# Editing a nanobody against a VapC family toxin

Our target is a VapC family toxin of a type II toxin-antitoxin system, from Nakamurella aerolata.

Target sequence: MVYLIGGAHPNRQRSQIVLDELVLADTPLATDAEVFQEILHRYGAIDRPDAVQPAFATLEGLVDEVFPIGMTEVRAAKNMMVEGRRVGARAALHVASMRTNDVHRIFTFDRGFDRFLDLDRIA

Starting nanobody, numbered sequentially along the chain: QVQLVESGGGLVQAGDSLRLACAASGITSSIRVMGWFRQAPGKEREYIARISIALGGTYYADSVKGRYTISRDNAKNTAYLQMNSLKPEDTANYYCAARLKGEGKFSPGNLAYWGQGTQVTVSS

Predicted complex (target, then binder):
Amino acid sequence: MVYLIGGAHPNRQRSQIVLDELVLADTPLATDAEVFQEILHRYGAIDRPDAVQPAFATLEGLVDEVFPIGMTEVRAAKNMMVEGRRVGARAALHVASMRTNDVHRIFTFDRGFDRFLDLDRIA
Amino acid sequence: QVQLVESGGGLVQAGDSLRLACAASGITSSIRVMGWFRQAPGKEREYIARISIALGGTYYADSVKGRYTISRDNAKNTAYLQMNSLKPEDTANYYCAARLKGEGKFSPGNLAYWGQGTQVTVSS
């Protein structure tokens, strides 16, 4: 199973190639509710609420699982941040969700995930 | 949960083209991959092509690469197989198949959702 988080616009074409390969290899795909909140935030911030529905539809039509974010994950993310690891809140939430659900592979262009030795970053 | 209906088969001559369609109905939002297999008399089902519904990426068996093109129209929940430069060896019953959300490999042993098939006959 491979975990999906937000992708950068400069790498859209590369992102599509990797995702197509994962789907065609029958790799199960997962994400979490925080990714959907990021979509809401992004399009809200640039005054494009019309883009929210297409973005939701694409991601929901791609993944096999969407994991909830609860206080267990929020507390684990807090501990990561407090311990001085210089981990951003969203990244900490995604890592916490991955650990809760025993998912170790992640597709992202964010090299910041390389610091987590229990994860295998694909890009 | 989904139903698949193939169309577009028939009798053609070598060198001709045909376009097959596979229309999906039911809970079509659960479909992740659609594709085609074929079965000639006395042979096992042969993988032909598949397409990612969300992203449009395609993959082809070597036996048809360069001659067949798979595409989809998500608004119609339909996948298409354009078959060019047909040969007598392409004569078979052609089956559409779908892999749904949470299901395993795209293979005859694992797929639960198939069309009834459409016959393609290529005369010399």
């Amino acid at each position: 199973m491979v975990y999906l988080i937000g992708g950068a616009h400069p790498n859209r074409q590369r992102s599509q190639i990797v995702l197509d390969e994962l789907v065609l290899a029958d790799t199960p795909l997962a994400t979490d509710a925080e990714v959907f909140q990021e979509i809401l935030h992004r399009y809200g911030a640039i005054d494009r609420p019309d883009a929210v529905q297409p973005a939701f539809a694409t991601l929901e039509g791609l993944v096999d699982e969407v994991f909830p974010i609860g206080m267990t994950e929020v507390r684990a993310a807090k501990n990561m941040m407090v311990e001085g690891r210089r981990v951003g809140a969203r990244a900490a939430l995604h890592v916490a969700s991955m650990r809760t659900n025993d998912v170790h592979r992640i597709f992202t262009f964010d090299r910041g995930f390389d610091r987590f030795l229990d994860l295998d970053r694909i890009a | 949960q989904v139903q698949l209906v193939e169309s577009g088969g028939g009798l053609v001559q070598a060198g001709d083209s045909l376009r097959l369609a596979c229309a999906a109905s039911g809970i079509t939002s659960s479909i992740r991959v659609m594709g085609w297999f074929r079965q000639a008399p006395g042979k096992e089902r042969e993988y032909i092509a598949r397409i990612s519904i969300a992203l449009g990426g395609t993959y082809y068996a070597d036996s048809v690469k360069g001659r067949y093109t798979i595409s989809r129209d998500n608004a119609k929940n339909t996948a298409y197989l354009q078959m060019n430069s047909l040969k007598p060896e392409d004569t078979a019953n052609y089956y559409c198949a779908a892999r749904l959300k949470g299901e395993g490999k795209f293979s005859p042993g694992n797929l639960a959702y198939w069309g009834q098939g459409t016959q393609v006959t290529v005369s010399s």

Every structure and binding effect we discuss is inferred by computation, and none has been measured.

## L55I/G104S

We begin with L55I/G104S, and the prediction against our template, the starting design, is weaker binding. In CDR2, Leu55 rests against the target's Leu19 and Leu62 and makes a backbone hydrogen bond to its Gln16. In CDR3, Gly104 only grazes the target's Asp26. The mutant has no reliable placement. Isoleucine's early branch may fit poorly, but we cannot separate the edits.

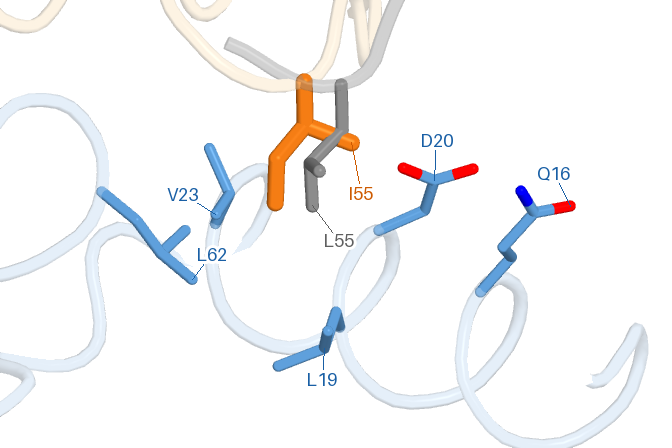
L55I beside the target's Gln16, Leu19 and Leu62, with old side chains gray, new ones orange and target residues blue in the close-ups. In every panel, a dashed line is a polar contact in that particular model; the text goes by what most predictions agree on, which may be fewer bonds.

## R50Y/L55R

Set against the template, R50Y/L55R is predicted to be the inferior binder. Arg50, in CDR2, forms a salt bridge with the target's Asp26, and touches its Leu24 while hydrogen bonding to that residue's backbone. Tyrosine gives up the charge, while Arg55 brings a charge to a greasy patch. Either could explain why the model cannot settle on a complex.

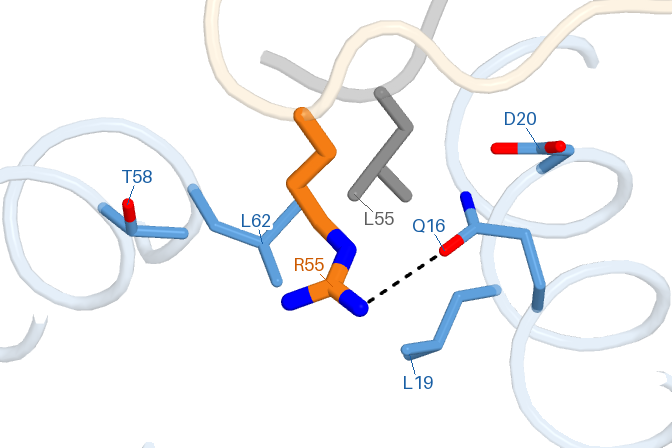
L55R with the target's Gln16, Leu19, Asp20 and Leu62.

## A54M/F106P

Once we make A54M/F106P, the binder is expected to grip more loosely than the template. Ala54 in CDR2 sits against the target's Leu62, and Phe106 in CDR3 hydrogen bonds through its backbone to the target's Asp26. The mutant's position is uncertain. Methionine may need too much room, and proline has no backbone NH to donate.

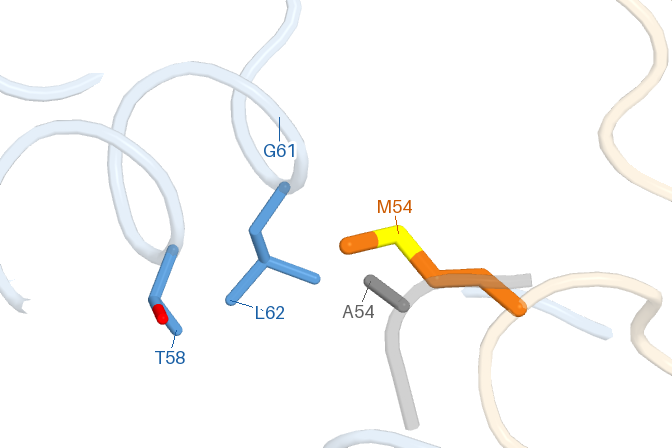
A54M with the target's Thr58, Gly61 and Leu62.

## L55F/R99S

For L55F/R99S versus the template, the computed verdict is better binding. Phe55 lies along the target's helix at Gln16, Leu19 and Asp20. It gives up leucine's contact with Leu62, and its backbone hydrogen bond moves from Gln16 to Asp20, which now also bonds to the binder's Ser52. In CDR3, Ser99 loses arginine's salt bridge to the target's Asp26 and makes no lasting contact.

Notice also Arg32 in CDR1. It lets go of the target's Glu60 and Gly61, meets Val23 and pairs with Asp64. The ring's fit on the helix plausibly outweighs the lost bridge, though neither edit is tested alone. This mutant becomes the template.

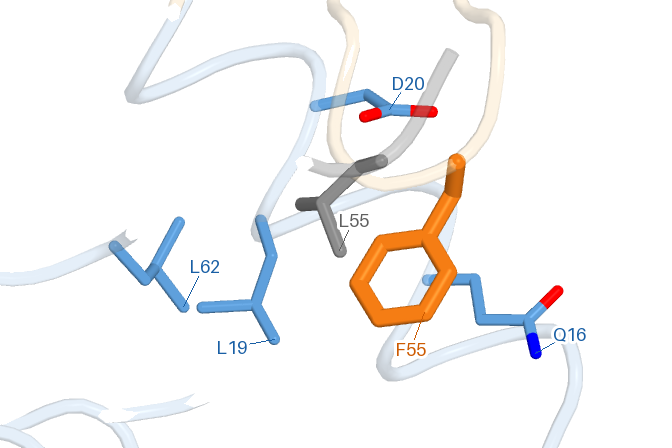
L55F with the target's Gln16, Leu19, Asp20 and Leu62.

## R32K/G102F

We compare R32K/G102F with this template, and its predicted binding is far inferior. Arg32 touches the target's Val23 and bridges to Asp64, which also takes a backbone hydrogen bond from Gly102 in CDR3. No dependable complex emerges. Lysine keeps the charge but lacks arginine's broad bonding group, and phenylalanine may crowd the loop.

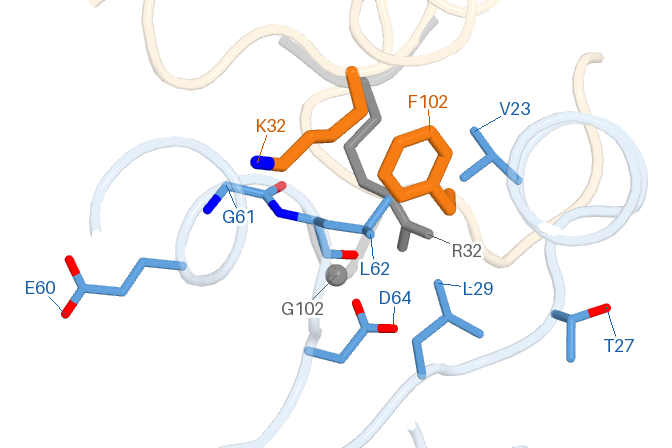
R32K/G102F laid onto the earlier design's pose, near the target's Val23, Leu62 and Asp64.

## S52Y/F106H

With S52Y/F106H in place, we expect a much looser grip than the template's. Ser52, in CDR2, nestles against the target's Asp20 and Leu24 and hydrogen bonds to Asp20, so tyrosine may be too large. Histidine could in principle keep Phe106's backbone bond to the target's Asp26, but without a trustworthy pose we cannot check.

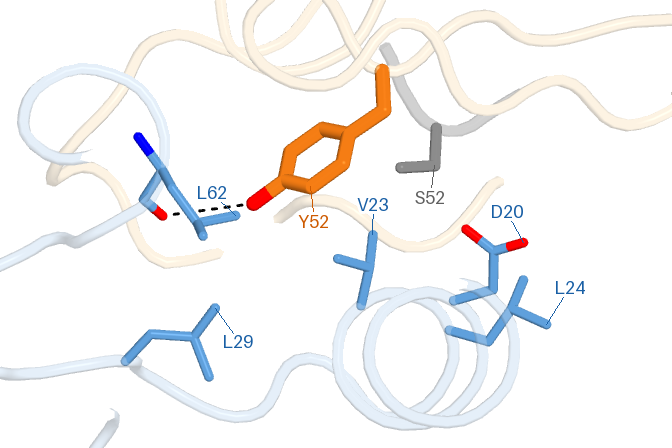
S52Y with the target's Asp20, Val23 and Leu24.

## R32Y

R32Y on its own comes out far worse than the template in predicted binding. Tyrosine might cover the target's Val23 as Arg32 does, but it cannot form the salt bridge to Asp64, and the model finds no convincing placement. This single edit suggests that arginine's charge or shape matters here.

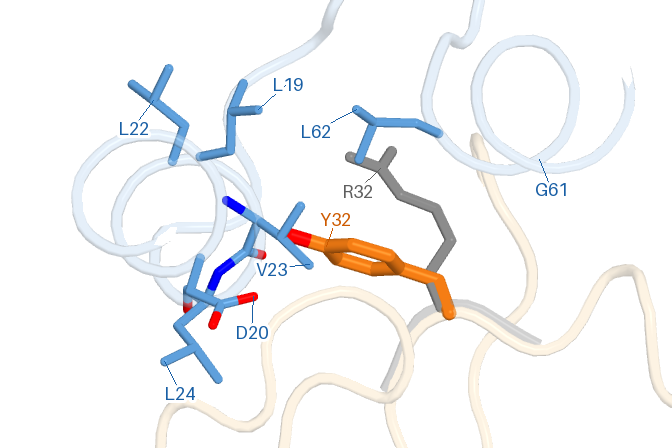
R32Y laid onto the earlier design's pose, near the target's Val23, Gly61 and Leu62.

## G57R

Next to the template, the G57R mutant is modelled as a far poorer binder. Gly57, in CDR2, hydrogen bonds through its backbone to the target's Asp20. You might expect arginine to welcome that acid, yet the binding mode becomes unclear. The close approach probably depends on glycine's small size or backbone freedom.

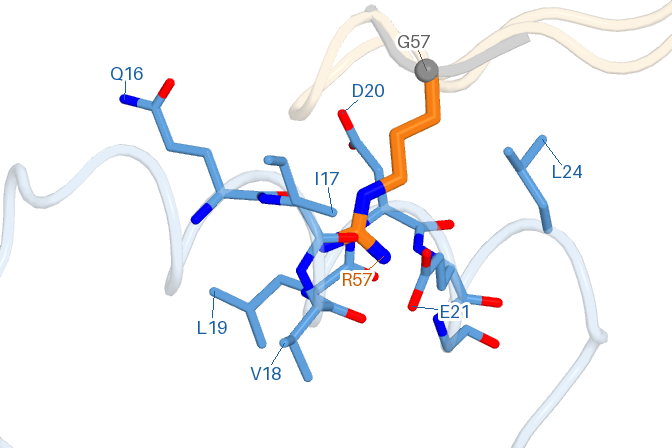
G57R laid onto the earlier design's pose, near the target's Ile17, Asp20 and Glu21.

## N110E

Make N110E, and the binder is predicted to hold on more tightly than the template. Neither asparagine nor glutamate at this CDR3 position keeps a steady contact with the target, so the contacts do not explain the gain. An effect on the loop's shape is possible. We carry Glu110 forward, together with Phe55 and Ser99.

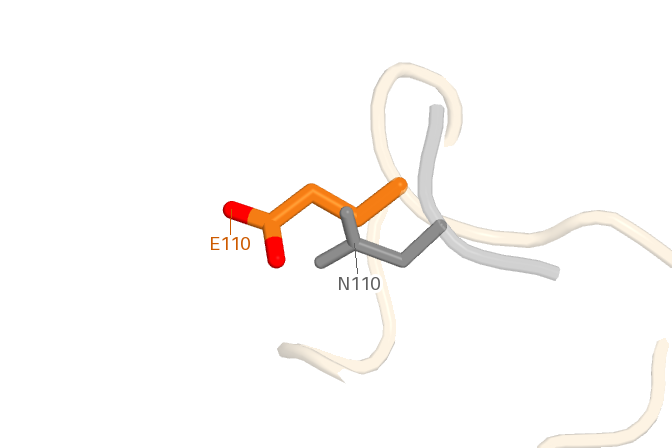
N110E, with no target residue close enough to be drawn.

## F55M

For F55M against the updated template, the calculation says far weaker binding. Phe55 spreads over the target's Gln16, Leu19 and Asp20, with its backbone bonded to Asp20. Methionine is hydrophobic too, but the mutant cannot be placed with confidence. Its slim, flexible chain may be a poor substitute for a broad, rigid ring.

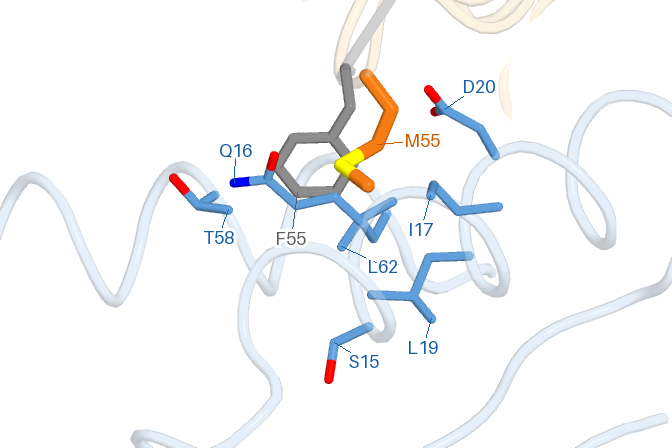
F55M laid onto the earlier design's pose, near the target's Gln16, Leu19 and Asp20.

## R32K/G102S

Weighed against the template, R32K/G102S is far inferior in computed binding. The edits replace Arg32's salt bridge partner group and add a side chain at Gly102, both at the target's Asp64, and the pose is left unresolved. Even a small serine does not rescue the pairing with Lys32. The lysine may be the shared problem, or position 102 may accept only glycine.

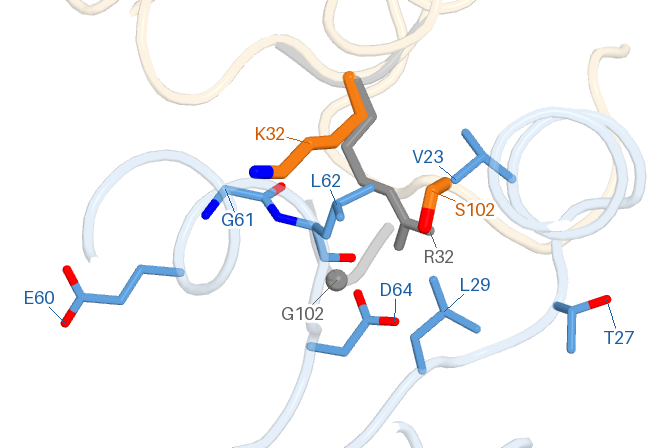
R32K/G102S laid onto the earlier design's pose, near the target's Val23, Leu62 and Asp64.

## S52D/A54N

After S52D/A54N, the expected grip is much looser than the template's. Aspartate replaces Ser52's hydrogen bond donor with a negative charge beside the target's Asp20, which invites repulsion. Ala54 only brushes the target's Asp20 and Leu62, and asparagine adds polar bulk there. With no credible complex, repulsion remains our guess.

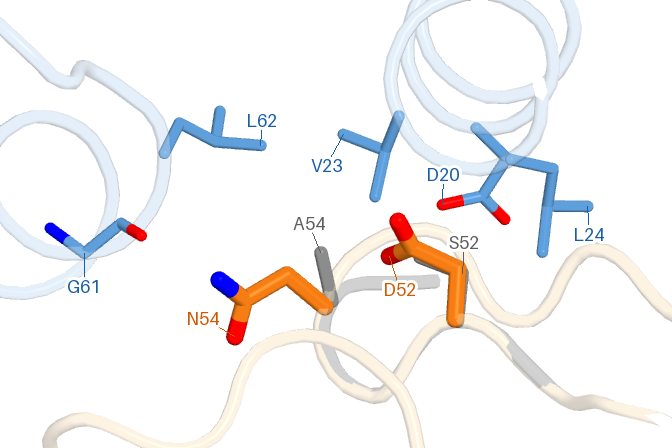
S52D/A54N laid onto the earlier design's pose, near the target's Asp20, Leu24 and Leu62.

## S52Y/A54W

The prediction for S52Y/A54W versus the template is far worse binding. Large rings replace the serine that bonds to the target's Asp20 and the alanine that skims its Leu62, and no clear arrangement results. Every replacement at these positions has been larger, which suggests limited room, although each came with a second edit.

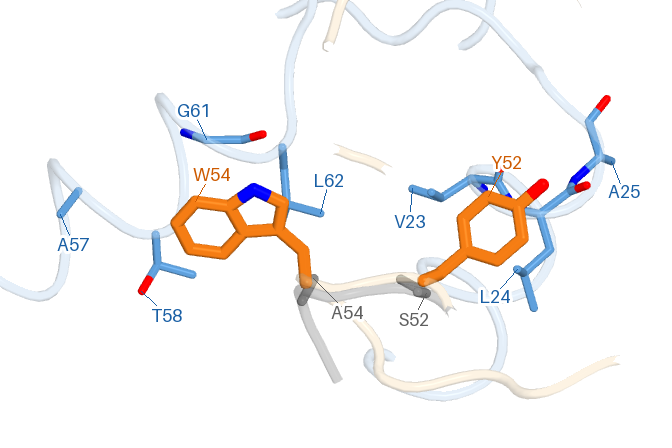
S52Y/A54W laid onto the earlier design's pose, near the target's Val23, Leu24 and Leu62.

## T58D

Put beside the template, T58D is predicted to bind far less well. The binder's Thr58, in CDR2, makes only glancing contact with the target's Leu24, which hardly explains why the pose becomes unreliable. Aspartate may disturb the local backbone, or be unwelcome near an acidic surface.

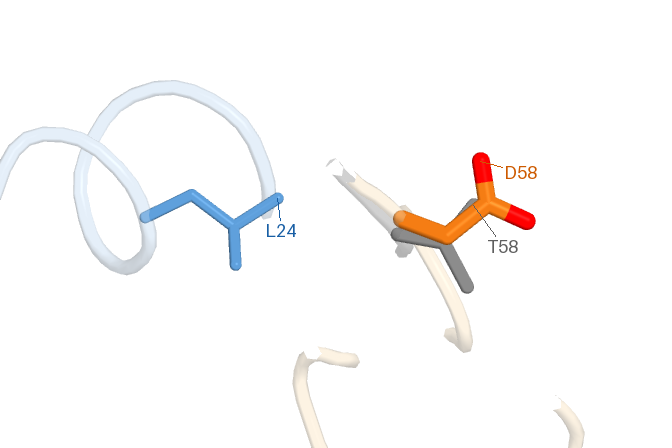
The binder's T58D edit with the target's Leu24.

## F55H

Once F55H is made, the modelled grip is far looser than the template's. Histidine keeps a flat ring where Phe55 covers the target's Gln16, Leu19 and Asp20, yet we get no firm placement. Its ring is smaller and more polar. Taken with methionine, this suggests the site favors a side chain that is both broad and nonpolar.

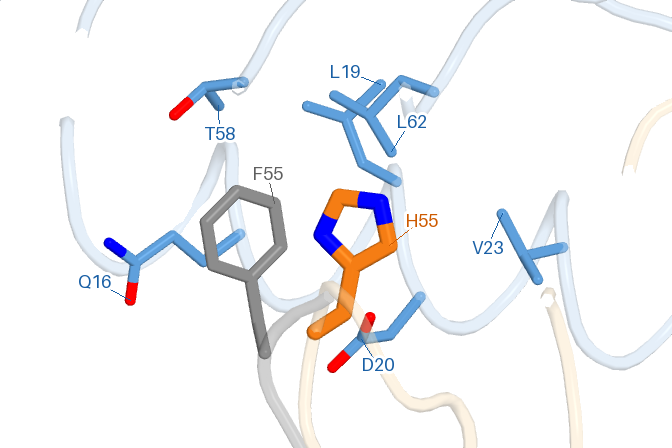
F55H laid onto the earlier design's pose, near the target's Gln16, Leu19 and Asp20.

## S99R/E110D

For S99R/E110D against the template, the computed result is far better binding. Where Ser99 had no lasting contact, the restored arginine lies against the target's Asp26, forms a salt bridge with it and hydrogen bonds to the backbone of Val23. Asp110, like glutamate, has no steady target partner.

Meanwhile the binder's Arg32 leaves the target's Asp64 and returns to the backbone of Glu60 and Gly61, and the binder's Lys101 releases Glu60 and Val63. Arg99 is the likelier source of the gain, though Asp110 may contribute. We keep both edits.

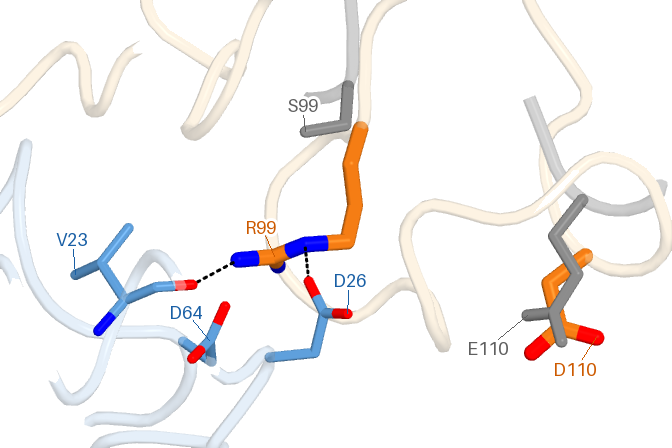
S99R/E110D with the target's Val23, Asp26 and Asp64.

## What this target wants from a binder

That mutant is our best design overall. It differs from the start by L55F/N110D, is predicted to bind far better, and has a confidently modelled interface.

Final sequence: QVQLVESGGGLVQAGDSLRLACAASGITSSIRVMGWFRQAPGKEREYIARISIAFGGTYYADSVKGRYTISRDNAKNTAYLQMNSLKPEDTANYYCAARLKGEGKFSPGDLAYWGQGTQVTVSS

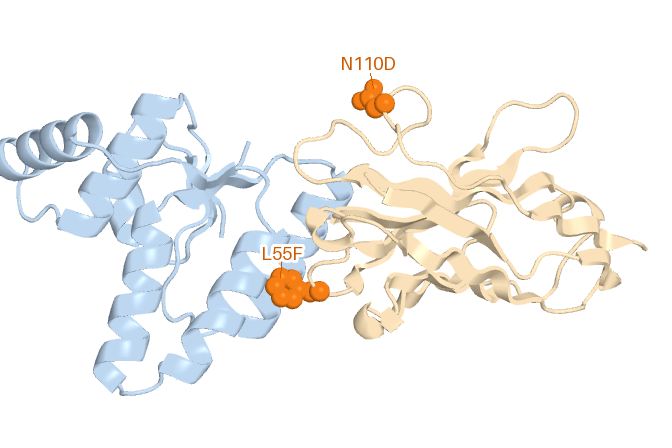
The whole final complex, with the target pale blue, the binder pale orange and side chains that differ from the start as orange spheres.

Along the target's helix from Gln16 to Leu24, the predictions favor phenylalanine at binder position 55, with small residues around it. Ser52 and the backbones of Phe55, Gly56 and Gly57 all hydrogen bond to the target's Asp20.

At the target's Asp26, they favor positive charge. The binder's Arg50 and Arg99 form salt bridges there, supported by contact from Lys105 and the backbone of Phe106. They also favor keeping the binder's Arg32, which bonds to the backbone of the target's Glu60, Gly61 and Val63, and its Lys101 and Gly102, which meet Asp64. An acidic residue at binder position 110 appears helpful, for reasons the contacts do not reveal.

Finally, the predictions argue against tyrosine at binder position 32, methionine or histidine at 55, arginine at 57 and aspartate at 58. Paired edits add more tentative warnings against lysine at 32, larger residues at 52, 54 and 102, and replacing Arg50 or Phe106.